# A minibinder against a nitroreductase family protein from Rothia

A histidine stands near the beginning of a largely hydrophobic strand in this target, a nitroreductase family protein from Rothia. Around it, the site offers backbone groups for strand pairing, a helical face and several aromatic side chains.

Target sequence: MVGQLDAASHLVILLAKKGLRYDTPWMRRTLEGRGLTEEQMQAALERYSYFQKHCIKVLESDRALFDWASKQTYIALGNMMTGAAMLGIDSCPIEGMDYDAVNELLASAGLFDPEEFGVSVAVTFGYRAREIAPKSRRPIEDLVTWA

Starting binder, 90 residues: GVTVKTLVSDAGYFHALIRLIIIPVVDDDDEDDSVSIERDEEKNESRATAKKDGREMQMVVREFPDGSVILTMINDDGESVSFDFDPALQ

Folding the sequences together gives this model.
């Protein structure tokens, strides 16, 4: 990790939303943008309820729900890293941080409301860092199963 | 430029699920490096520029009235890739 911040041009911190439950006013407002009748709205909320309770089972704790939202930020992370590579820009995702301390620092600076969001992952972007240590990879047979 | 659409859950807008904090950075010991953040209120756009070791990178975030957000990365040749953070399109 040591040369990465020295080479970085931008640090990007991805925040994930807290409390994304089917039964919140926020969820209803999100769906209201779709022009639904009240009957269609109730059916949609029931489908989201079933989805969160039974399919992905993320309502068992605040942590499970937040981690679900965090997965969405990792999709964005992957897209950004790939797009940066197309431009010849190096990137390095960062999870090795004290999340409580980072959340407190950034929230106390007024950068987000810690009741609504939390830090999910960070990533640096920049040029260079062409120093390549020998890589160790598991064999493809450990990673891929053909069906 | 190429635009990459970011997939998010049906739970809502990009603002509902994801926020970005973008910090341009420089080496404290290099006097030739610089950073800037510029704001265009008419476009609801912010541009974070970092010049480091004679090379430039920009990140531009634009928010639109319909709630969509586009991040654009721009290299020092002016090439760009854009990421559309509008999860509401289903």
């Amino acid at each position: 990790m040591v040369g990465q911040l020295d080479a970085a041009s931008h640090l990007v911190i991805l925040l994930a939303k807290k409390g994304l439950r089917y039964d919140t006013p926020w969820m209803r407002r999100t769906l209201e943008g779709r022009g639904l009748t009240e009957e269609q709205m109730q059916a949609a909320l029931e489908r989201y309820s079933y989805f969160q309770k039974h399919c992905i089972k993320v309502l068992e704790s605040d942590r499970a729900l937040f981690d679900w939202a965090s997965k969405q930020t990792y999709i964005a992370l992957g897209n950004m890293m790939t797009g940066a590579a197309m431009l010849g820009i190096d990137s390095c995702p960062i999870e090795g941080m004290d999340y409580d301390a980072v959340n407190e620092l950034l929230a106390s600076a007024g950068l987000f409301d810690p009741e609504e969001f939390g830090v999910s992952v960070a990533v640096t972007f920049g040029y260079r860092a062409r120093e390549i240590a020998p890589k160790s990879r598991r064999p493809i047979e450990d990673l891929v199963t053909w069906a | 430029g190429v635009t990459v659409k970011t997939l998010v859950s049906d739970a809502g807008y990009f603002h509902a699920l994801i926020r970005l904090i973008i910090i341009p950075v420089v080496d404290d010991d290099d006097e030739d490096d610089s950073v800037s953040i510029e704001r265009d209120e008419e476009k609801n756009e912010s541009r974070a520029t970092a010049k480091k070791d004679g090379r430039e990178m920009q990140m531009v975030v634009r928010e639109f009235p319909d709630g969509s957000v586009i991040l654009t990365m721009i290299n020092d040749d002016g090439e760009s890739v854009s990421f559309d953070f509008d999860p509401a399109l289903q």

Every structure and binding effect described here comes from computation, and none has been measured. Each step applies several edits together to the incumbent, the best design so far, so an outcome belongs to the whole set. Edits always refer to the binder, and the residues they contact belong to the target.

## The paired strand and the helical face

Step 1 combines Gly12Pro, His15Asn, Pro24Leu and Val25Ile, and is predicted to be strongly deleterious. The variant cannot be placed reliably on the target, so contacts offer no explanation. Two edits lie where the binder's second strand ends and Val25 pairs with target Ser9. The starting design remains the incumbent.

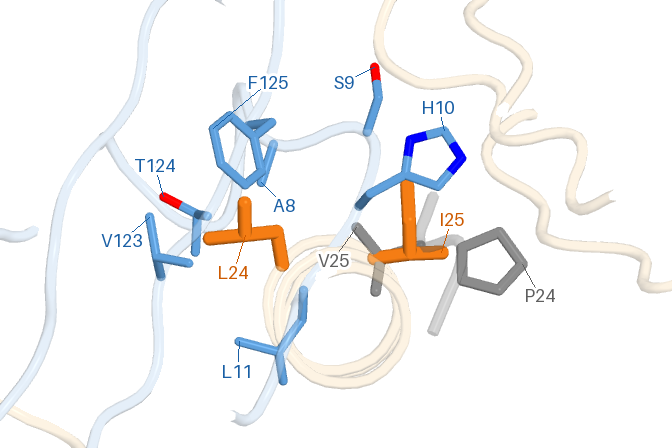
Pro24Leu and Val25Ile, overlaid on the incumbent's pose near target Ser9, His10 and Leu11, with old side chains gray, new ones orange and target residues blue. Dashes in these pictures mark polar contacts in a single prediction; only those that persist from model to model count as bonds in the text.

Step 2 makes Ile22Asn, Leu71Phe, Ser80Met and Phe83Tyr, with a neutral prediction, and is not kept. Asn22 still touches target Val12 and adds a hydrogen bond to His10. On the helical face, Phe71 preserves the contact with Met80, while Tyr83 hydrogen-bonds to the backbone. Losses elsewhere, including binder Ala48's bond to His10, may offset these additions.

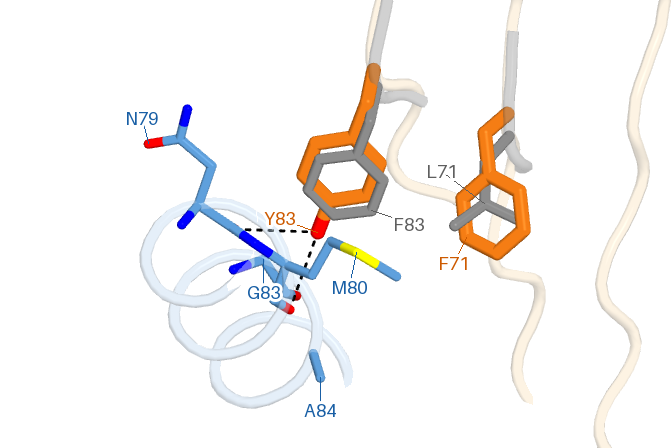
Phe83Tyr and Leu71Phe beside target Asn79, Met80, Gly83 and Ala84.

Ala11Ile, Ala16Lys, Arg19Pro and Phe83Trp, in step 3, are expected to leave affinity about the same, and the incumbent stands. Ile11 loses target Trp68, which Lys16 now reaches. Pro19 retains a backbone bond to Leu15, and Trp83 covers the same helical patch as phenylalanine, so the main contacts survive.

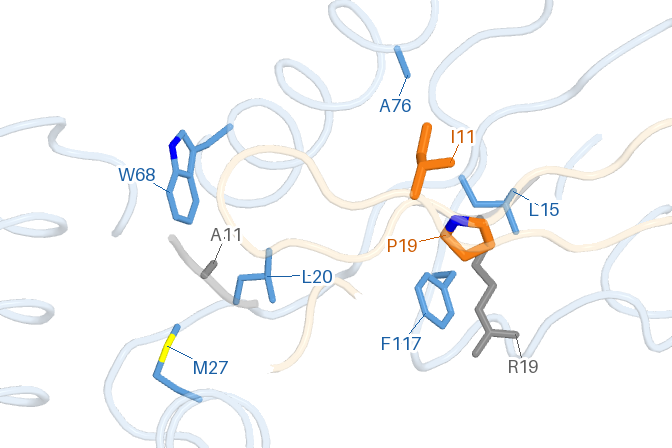
Arg19Pro and Ala11Ile with target Leu15, Trp68 and Phe117.

Step 4 introduces Leu7Arg, Ala16Leu, Ile21Met and Phe85Tyr, which are expected to reduce affinity and are dropped. Met21 keeps its pairing with target Ile13 and extends to Leu106. However, Leu16 exchanges Trp26 for Gln72, Tyr85 loses Met80, and binder Ile18 leaves Thr73. Poorer hydrophobic coverage of the helices may be the cost.

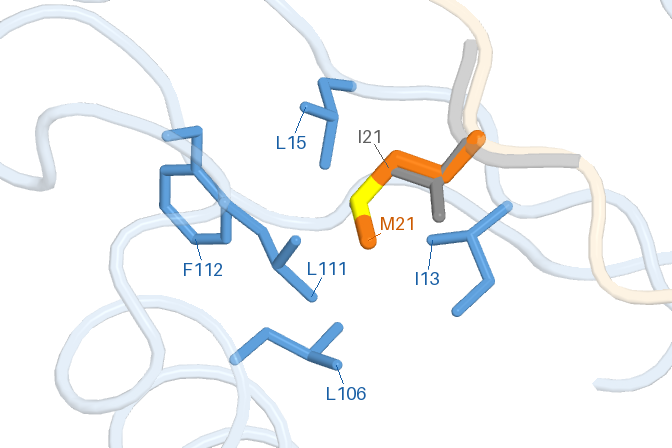
Ile21Met among target Ile13, Leu15, Leu106 and Leu111.

## The sheet around target His10 and Tyr127

For step 5, Arg19Tyr, Ala50Thr, Asn75Tyr and Glu79Leu, the prediction is a large loss of affinity. Tyr19 reproduces the arginine's contacts, and Thr50 gains a hydrogen bond to target Tyr127. Yet Tyr75 gives up the bond to Leu87's backbone, while binder Lys52 and Glu56 lose bonds to Ala8 and Tyr127. This polar network appears disturbed, and the set is discarded.

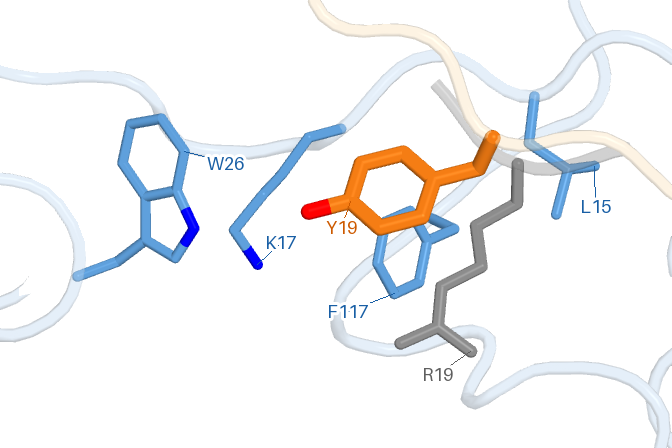
Arg19Tyr beside target Leu15, Lys17 and Phe117.

Step 6 brings Leu17Gln, Arg55Glu, Met59Val and Asn75Glu, a set predicted to be deleterious and not retained. Gln17 no longer pairs with target Lys17, and Glu75 lacks the bond to Leu87. The shorter Val59 reaches His10 but neither Val12 nor Phe125, plausibly leaving that patch underfilled.

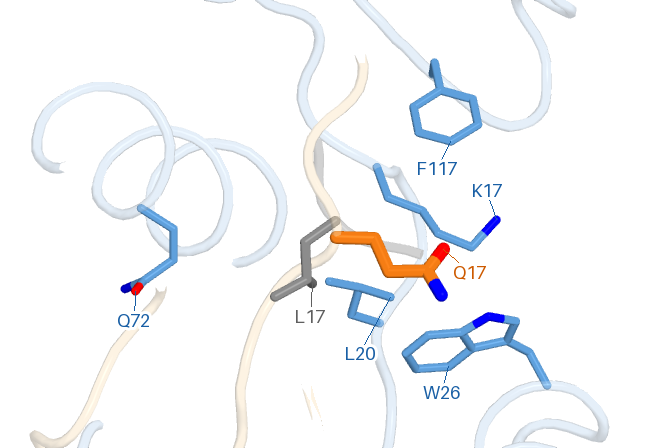
Leu17Gln near target Lys17, Leu20 and Trp26.

Reduced affinity is expected from Asp10Glu, Val25Ser, Ala50Phe and Met57Leu in step 7, so the incumbent stays. Glu10 loses a backbone bond to target Tyr48, and Ser25 loses Ala8. Bulky Phe50 moves from Ser9 to His10, while Leu57 leaves both. Crowding could explain why binder Ala48 and Lys52 also lose their bonds to His10 and Asp6.

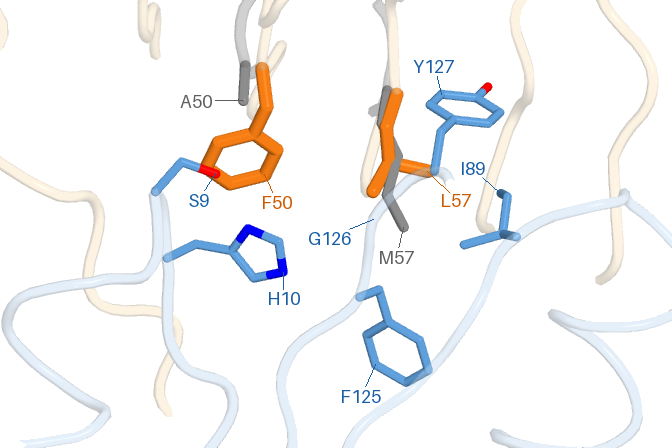
Met57Leu and Ala50Phe around target Ser9, His10, Ile89 and Phe125.

Step 8, with Gly12Ser, Ala50Val, Arg55Glu and Gln90Ser, is predicted to be neutral and is not adopted. Val50 touches both target Ser9 and His10, so modest growth seems acceptable here. Glu55 still rests against Tyr127 despite the charge reversal, and the serines replace residues that only graze the target.

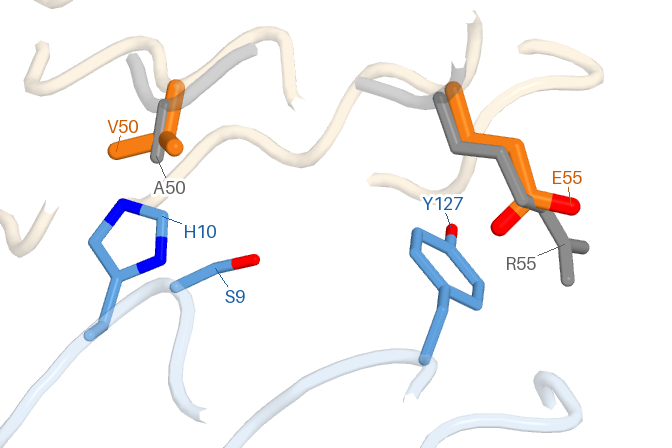
Ala50Val and Arg55Glu with target Ser9, His10 and Tyr127.

Step 9 applies Ala48Glu, Thr49His, Lys52Met and Arg55Leu, and is expected to reduce affinity sharply. Glu48 keeps its backbone bond to target His10, and Leu55 stays against Tyr127. Met52 touches Ala7 and Ser9, but lacks the amino group with which lysine bonds to the backbone of Asp6 and Ala8. That loss is a plausible cause, and the edits are dropped.

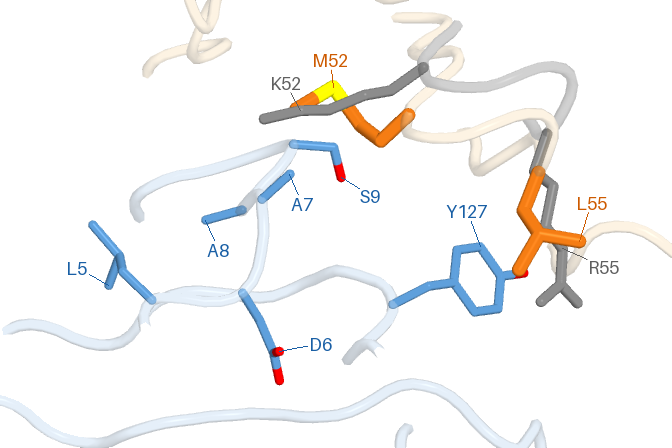
Lys52Met and Arg55Leu near target Asp6, Ala8, Ser9 and Tyr127.

## Hydrophobic contacts along the strand and its loops

Asp10Met, Arg19Ile, Ile22Val and Arg55Met make up step 10, which brings no expected change in affinity and is set aside. The pose shifts and Met10 loses target Tyr48, but Ile19, Val22 and Met55 keep their predecessors' partners. Neither arginine's charge appears essential.

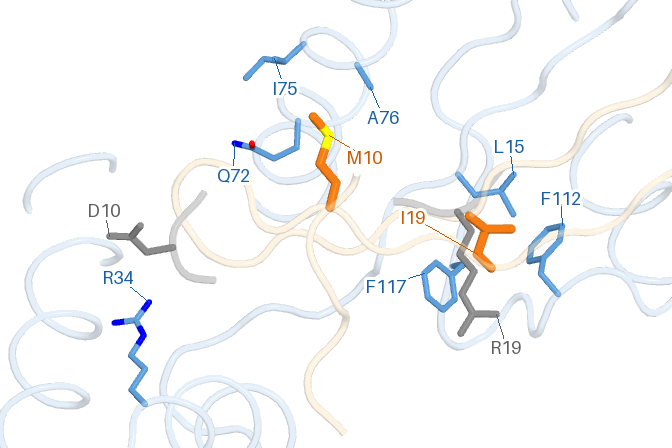
Arg19Ile and Asp10Met with target Leu15, Gln72 and Phe117.

Step 11 joins His15Phe, Val25Ile, Met57Leu and Met59Phe, and is predicted to be beneficial, making this variant the incumbent. Phe15 meets target Tyr48 and Trp68, where histidine has no stable partner. Ile25 spans Ser9 to Leu11, Leu57 touches His10 and Ile89, and Phe59 lies against His10 and Phe125. Binder Tyr13 also engages Ile75, Ala76 and Asn79. Better nonpolar coverage is a reasonable explanation, although Val25Ile and Met57Leu each appear earlier in deleterious sets, and no single edit can be credited.

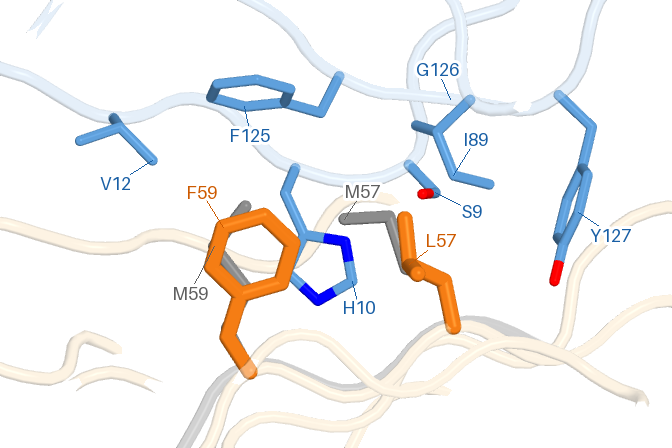
Met57Leu and Met59Phe among target His10, Val12, Ile89 and Phe125.

In step 12, Phe14Tyr, Ile25Tyr, Arg55Leu and Leu89Trp are predicted to be neutral, and none is carried forward. Tyr25 maintains the strand pairing and adds a hydrogen bond to target Leu5's backbone, whereas Trp89 only brushes Trp26 and Thr30, which leucine contacts more fully. Tyr14 and Leu55 preserve the existing contacts.

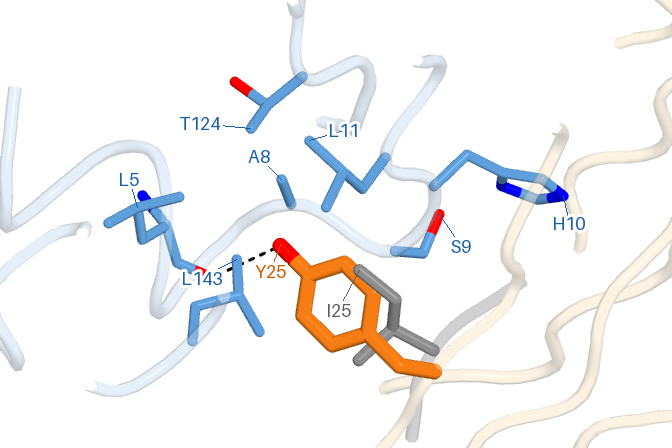
Ile25Tyr beside target Leu5, Ala8, Ser9, His10 and Leu11.

Step 13 makes Phe15Asn, Glu56Thr, Asp76Glu and Phe83Asn, with a strongly deleterious prediction, and is discarded. No reliable binding arrangement emerges, leaving the cause uncertain. The edits remove aromatic rings facing target Trp68 and Met80, and alter residues whose backbones bond to Tyr127.

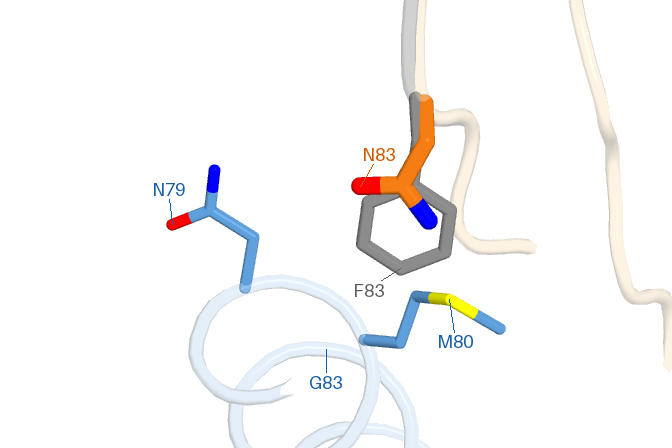
Phe83Asn, overlaid on the incumbent's pose beside target Asn79, Met80 and Gly83.

Phe15Leu, Ile23Leu, Asn75Gln and Asp76Glu, in step 14, are expected to reduce affinity, and the incumbent holds. Leu23 pairs with target Leu11 as before, but Leu15 of the binder loses Tyr48 and Trp68. Gln75 bonds to Tyr127 in place of Leu87, while binder residues 56 and 76 lose their bonds to that tyrosine. Either region could be responsible.

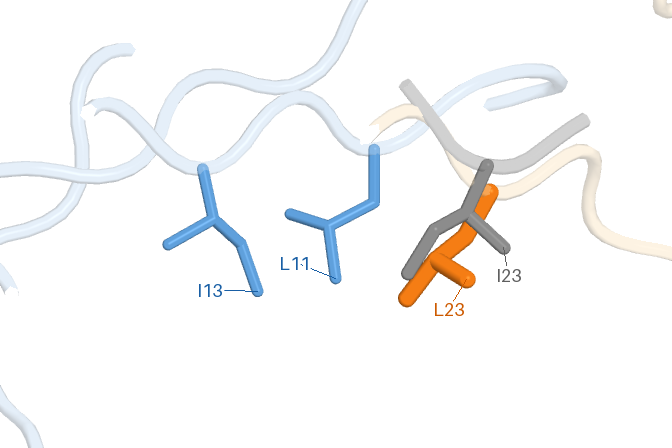
Ile23Leu next to target Leu11 and Ile13.

## The helix bearing target Met80 and the neighbouring surfaces

Step 15 introduces Phe14Pro, Asn75His, Asp76Glu and Phe83Gln, which are expected to leave affinity essentially unchanged and are not kept. Pro14 and binder Tyr13 lose contacts with the target helix, perhaps offset by Gln83's hydrogen bonds to the backbone of Ala76 and Met80. Glu76 retains its bond to Tyr127 this time. His75 lacks the bond to Leu87, which therefore seems dispensable in some settings.

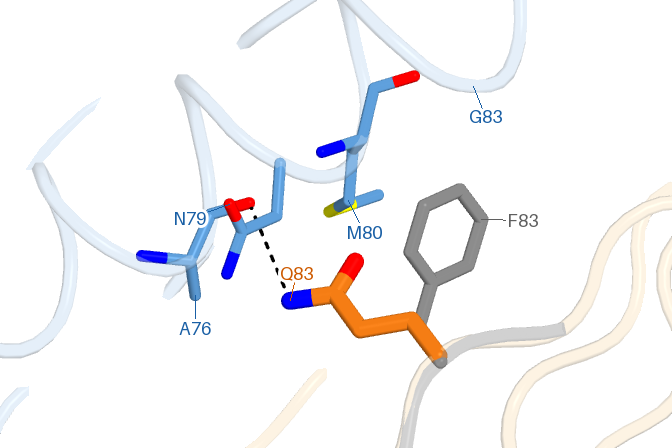
Phe83Gln beside target Ala76, Asn79, Met80 and Gly83.

Step 16 combines Pro24Lys, Arg55Gln, Leu57Ile and Val81Met, and a large drop in affinity is predicted. Lys24 and Ile57 both form hydrogen bonds to target His10, and Met81 reaches Met86. Against this, binder Ala48 loses its bond to His10 and Lys52 its bond to Ala8. The new contacts may come at the price of a poorer fit, and the set is dropped.

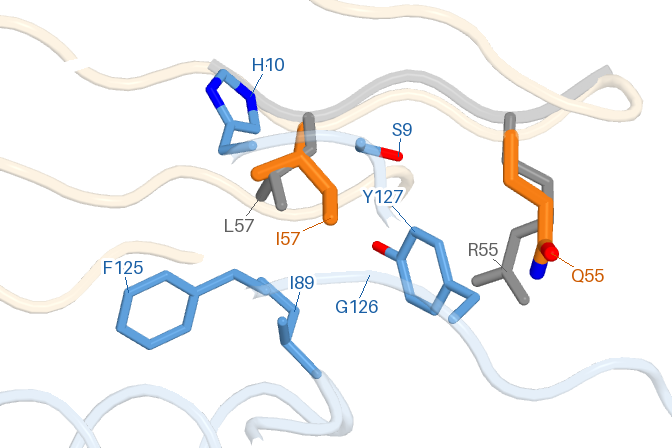
Leu57Ile and Arg55Gln near target His10, Ile89, Gly126 and Tyr127.

Step 17 applies Phe14Gly, Leu17Pro, Val69Ile and Phe83Ile, which are expected to enhance affinity and become part of the incumbent. Pro17 keeps a backbone bond to target Lys17 and trades Phe117 for Leu20 and Trp26. Its ring may help preorganize the start of the strand. Ile83 still touches Asn79 and Met80, while binder Met73 and Val81 gain Gly83 and Met86. Gly14 gives up most of its helical contact and Ile69 has no stable target partner, so contacts explain the gain only partly.

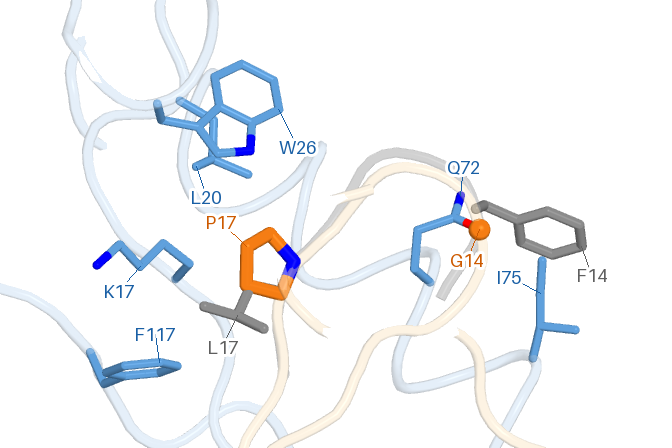
Leu17Pro and Phe14Gly with target Lys17, Leu20, Trp26 and Gln72.

The prediction for step 18, Tyr13Asn, Ala16Tyr, Ile25Leu and Phe85Tyr, is neutral, and the incumbent is unchanged. Asn13 loses the tyrosine's contacts along the target helix, but Tyr16 reaches Trp68 and binder Phe15 moves to Met27, Thr30 and Leu31, possibly compensating. Leu25 preserves the pairing with Ser9, and Tyr85 shifts from Ala76 to Gln72.

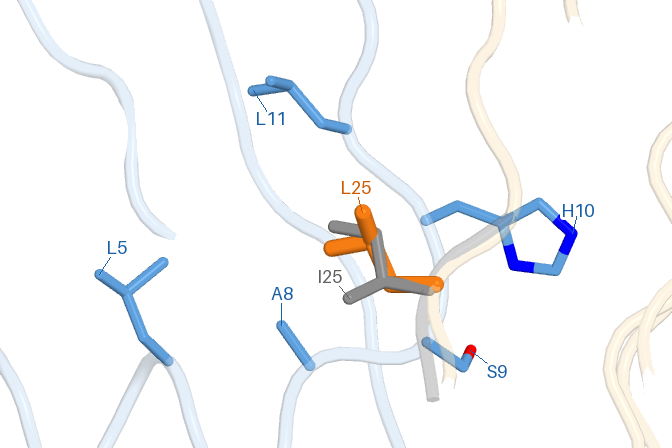
Ile25Leu beside target Ala8, Ser9, His10 and Leu11.

Step 19 makes Thr49Ala, Leu71Ser, Ser80Val and Ile83Leu, and is predicted to be strongly deleterious. The variant has no dependable placement on the target and is discarded. Ser71 removes a hydrophobic side chain facing target Met80 and could also destabilize the binder's sheet, but no contacts are available to test either idea.

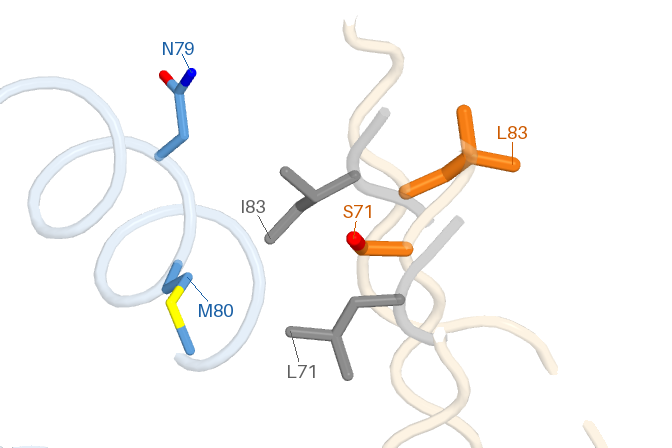
Ile83Leu and Leu71Ser, overlaid on the incumbent's pose near target Asn79 and Met80.

## The interface as a whole

The best design is that of step 17, which also carries the edits of step 11. Its interface is modelled with confidence, and its predicted affinity exceeds that of the starting design.

Final sequence: GVTVKTLVSDAGYGFAPIRLIIIPIVDDDDEDDSVSIERDEEKNESRATAKKDGRELQFVVREFPDGSIILTMINDDGESVSIDFDPALQ

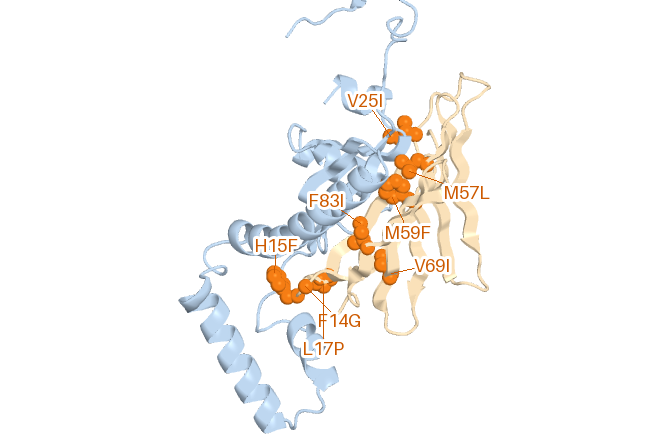
The whole final complex, with the target pale blue, the binder pale orange and side chains that differ from the start as orange spheres.

The predictions favor a binder strand whose residues 17, 19, 21, 23 and 25 pair with target Lys17, Leu15, Ile13, Leu11 and Ser9. Side chains here are mostly hydrophobic, with proline suiting position 17 and considerable freedom at 19 and 25. Pro24 is best preserved, since both sets replacing it are predicted to be strongly deleterious.

Around target His10 and Phe125, the favored binder combination is a small residue at 50, leucine at 57 and phenylalanine at 59. Binder Lys52 should keep its hydrogen bonds to the backbone of target Asp6 and Ala8, as every step that loses one is expected to reduce affinity. The backbone bonds from binder residues 56 and 76 to target Tyr127 also appear worth protecting, whereas charge at 55 seems unimportant.

On the helical side, the predictions favor an aromatic residue at binder position 15 near target Trp68, and hydrophobic residues at 71, 73 and 83 around target Met80, although 83 tolerates several alternatives. They argue, always from combined edits, against asparagine at 15, serine at 71, valine at 59, a bulky ring at 50, and new contacts that displace the existing hydrogen bonds near target His10.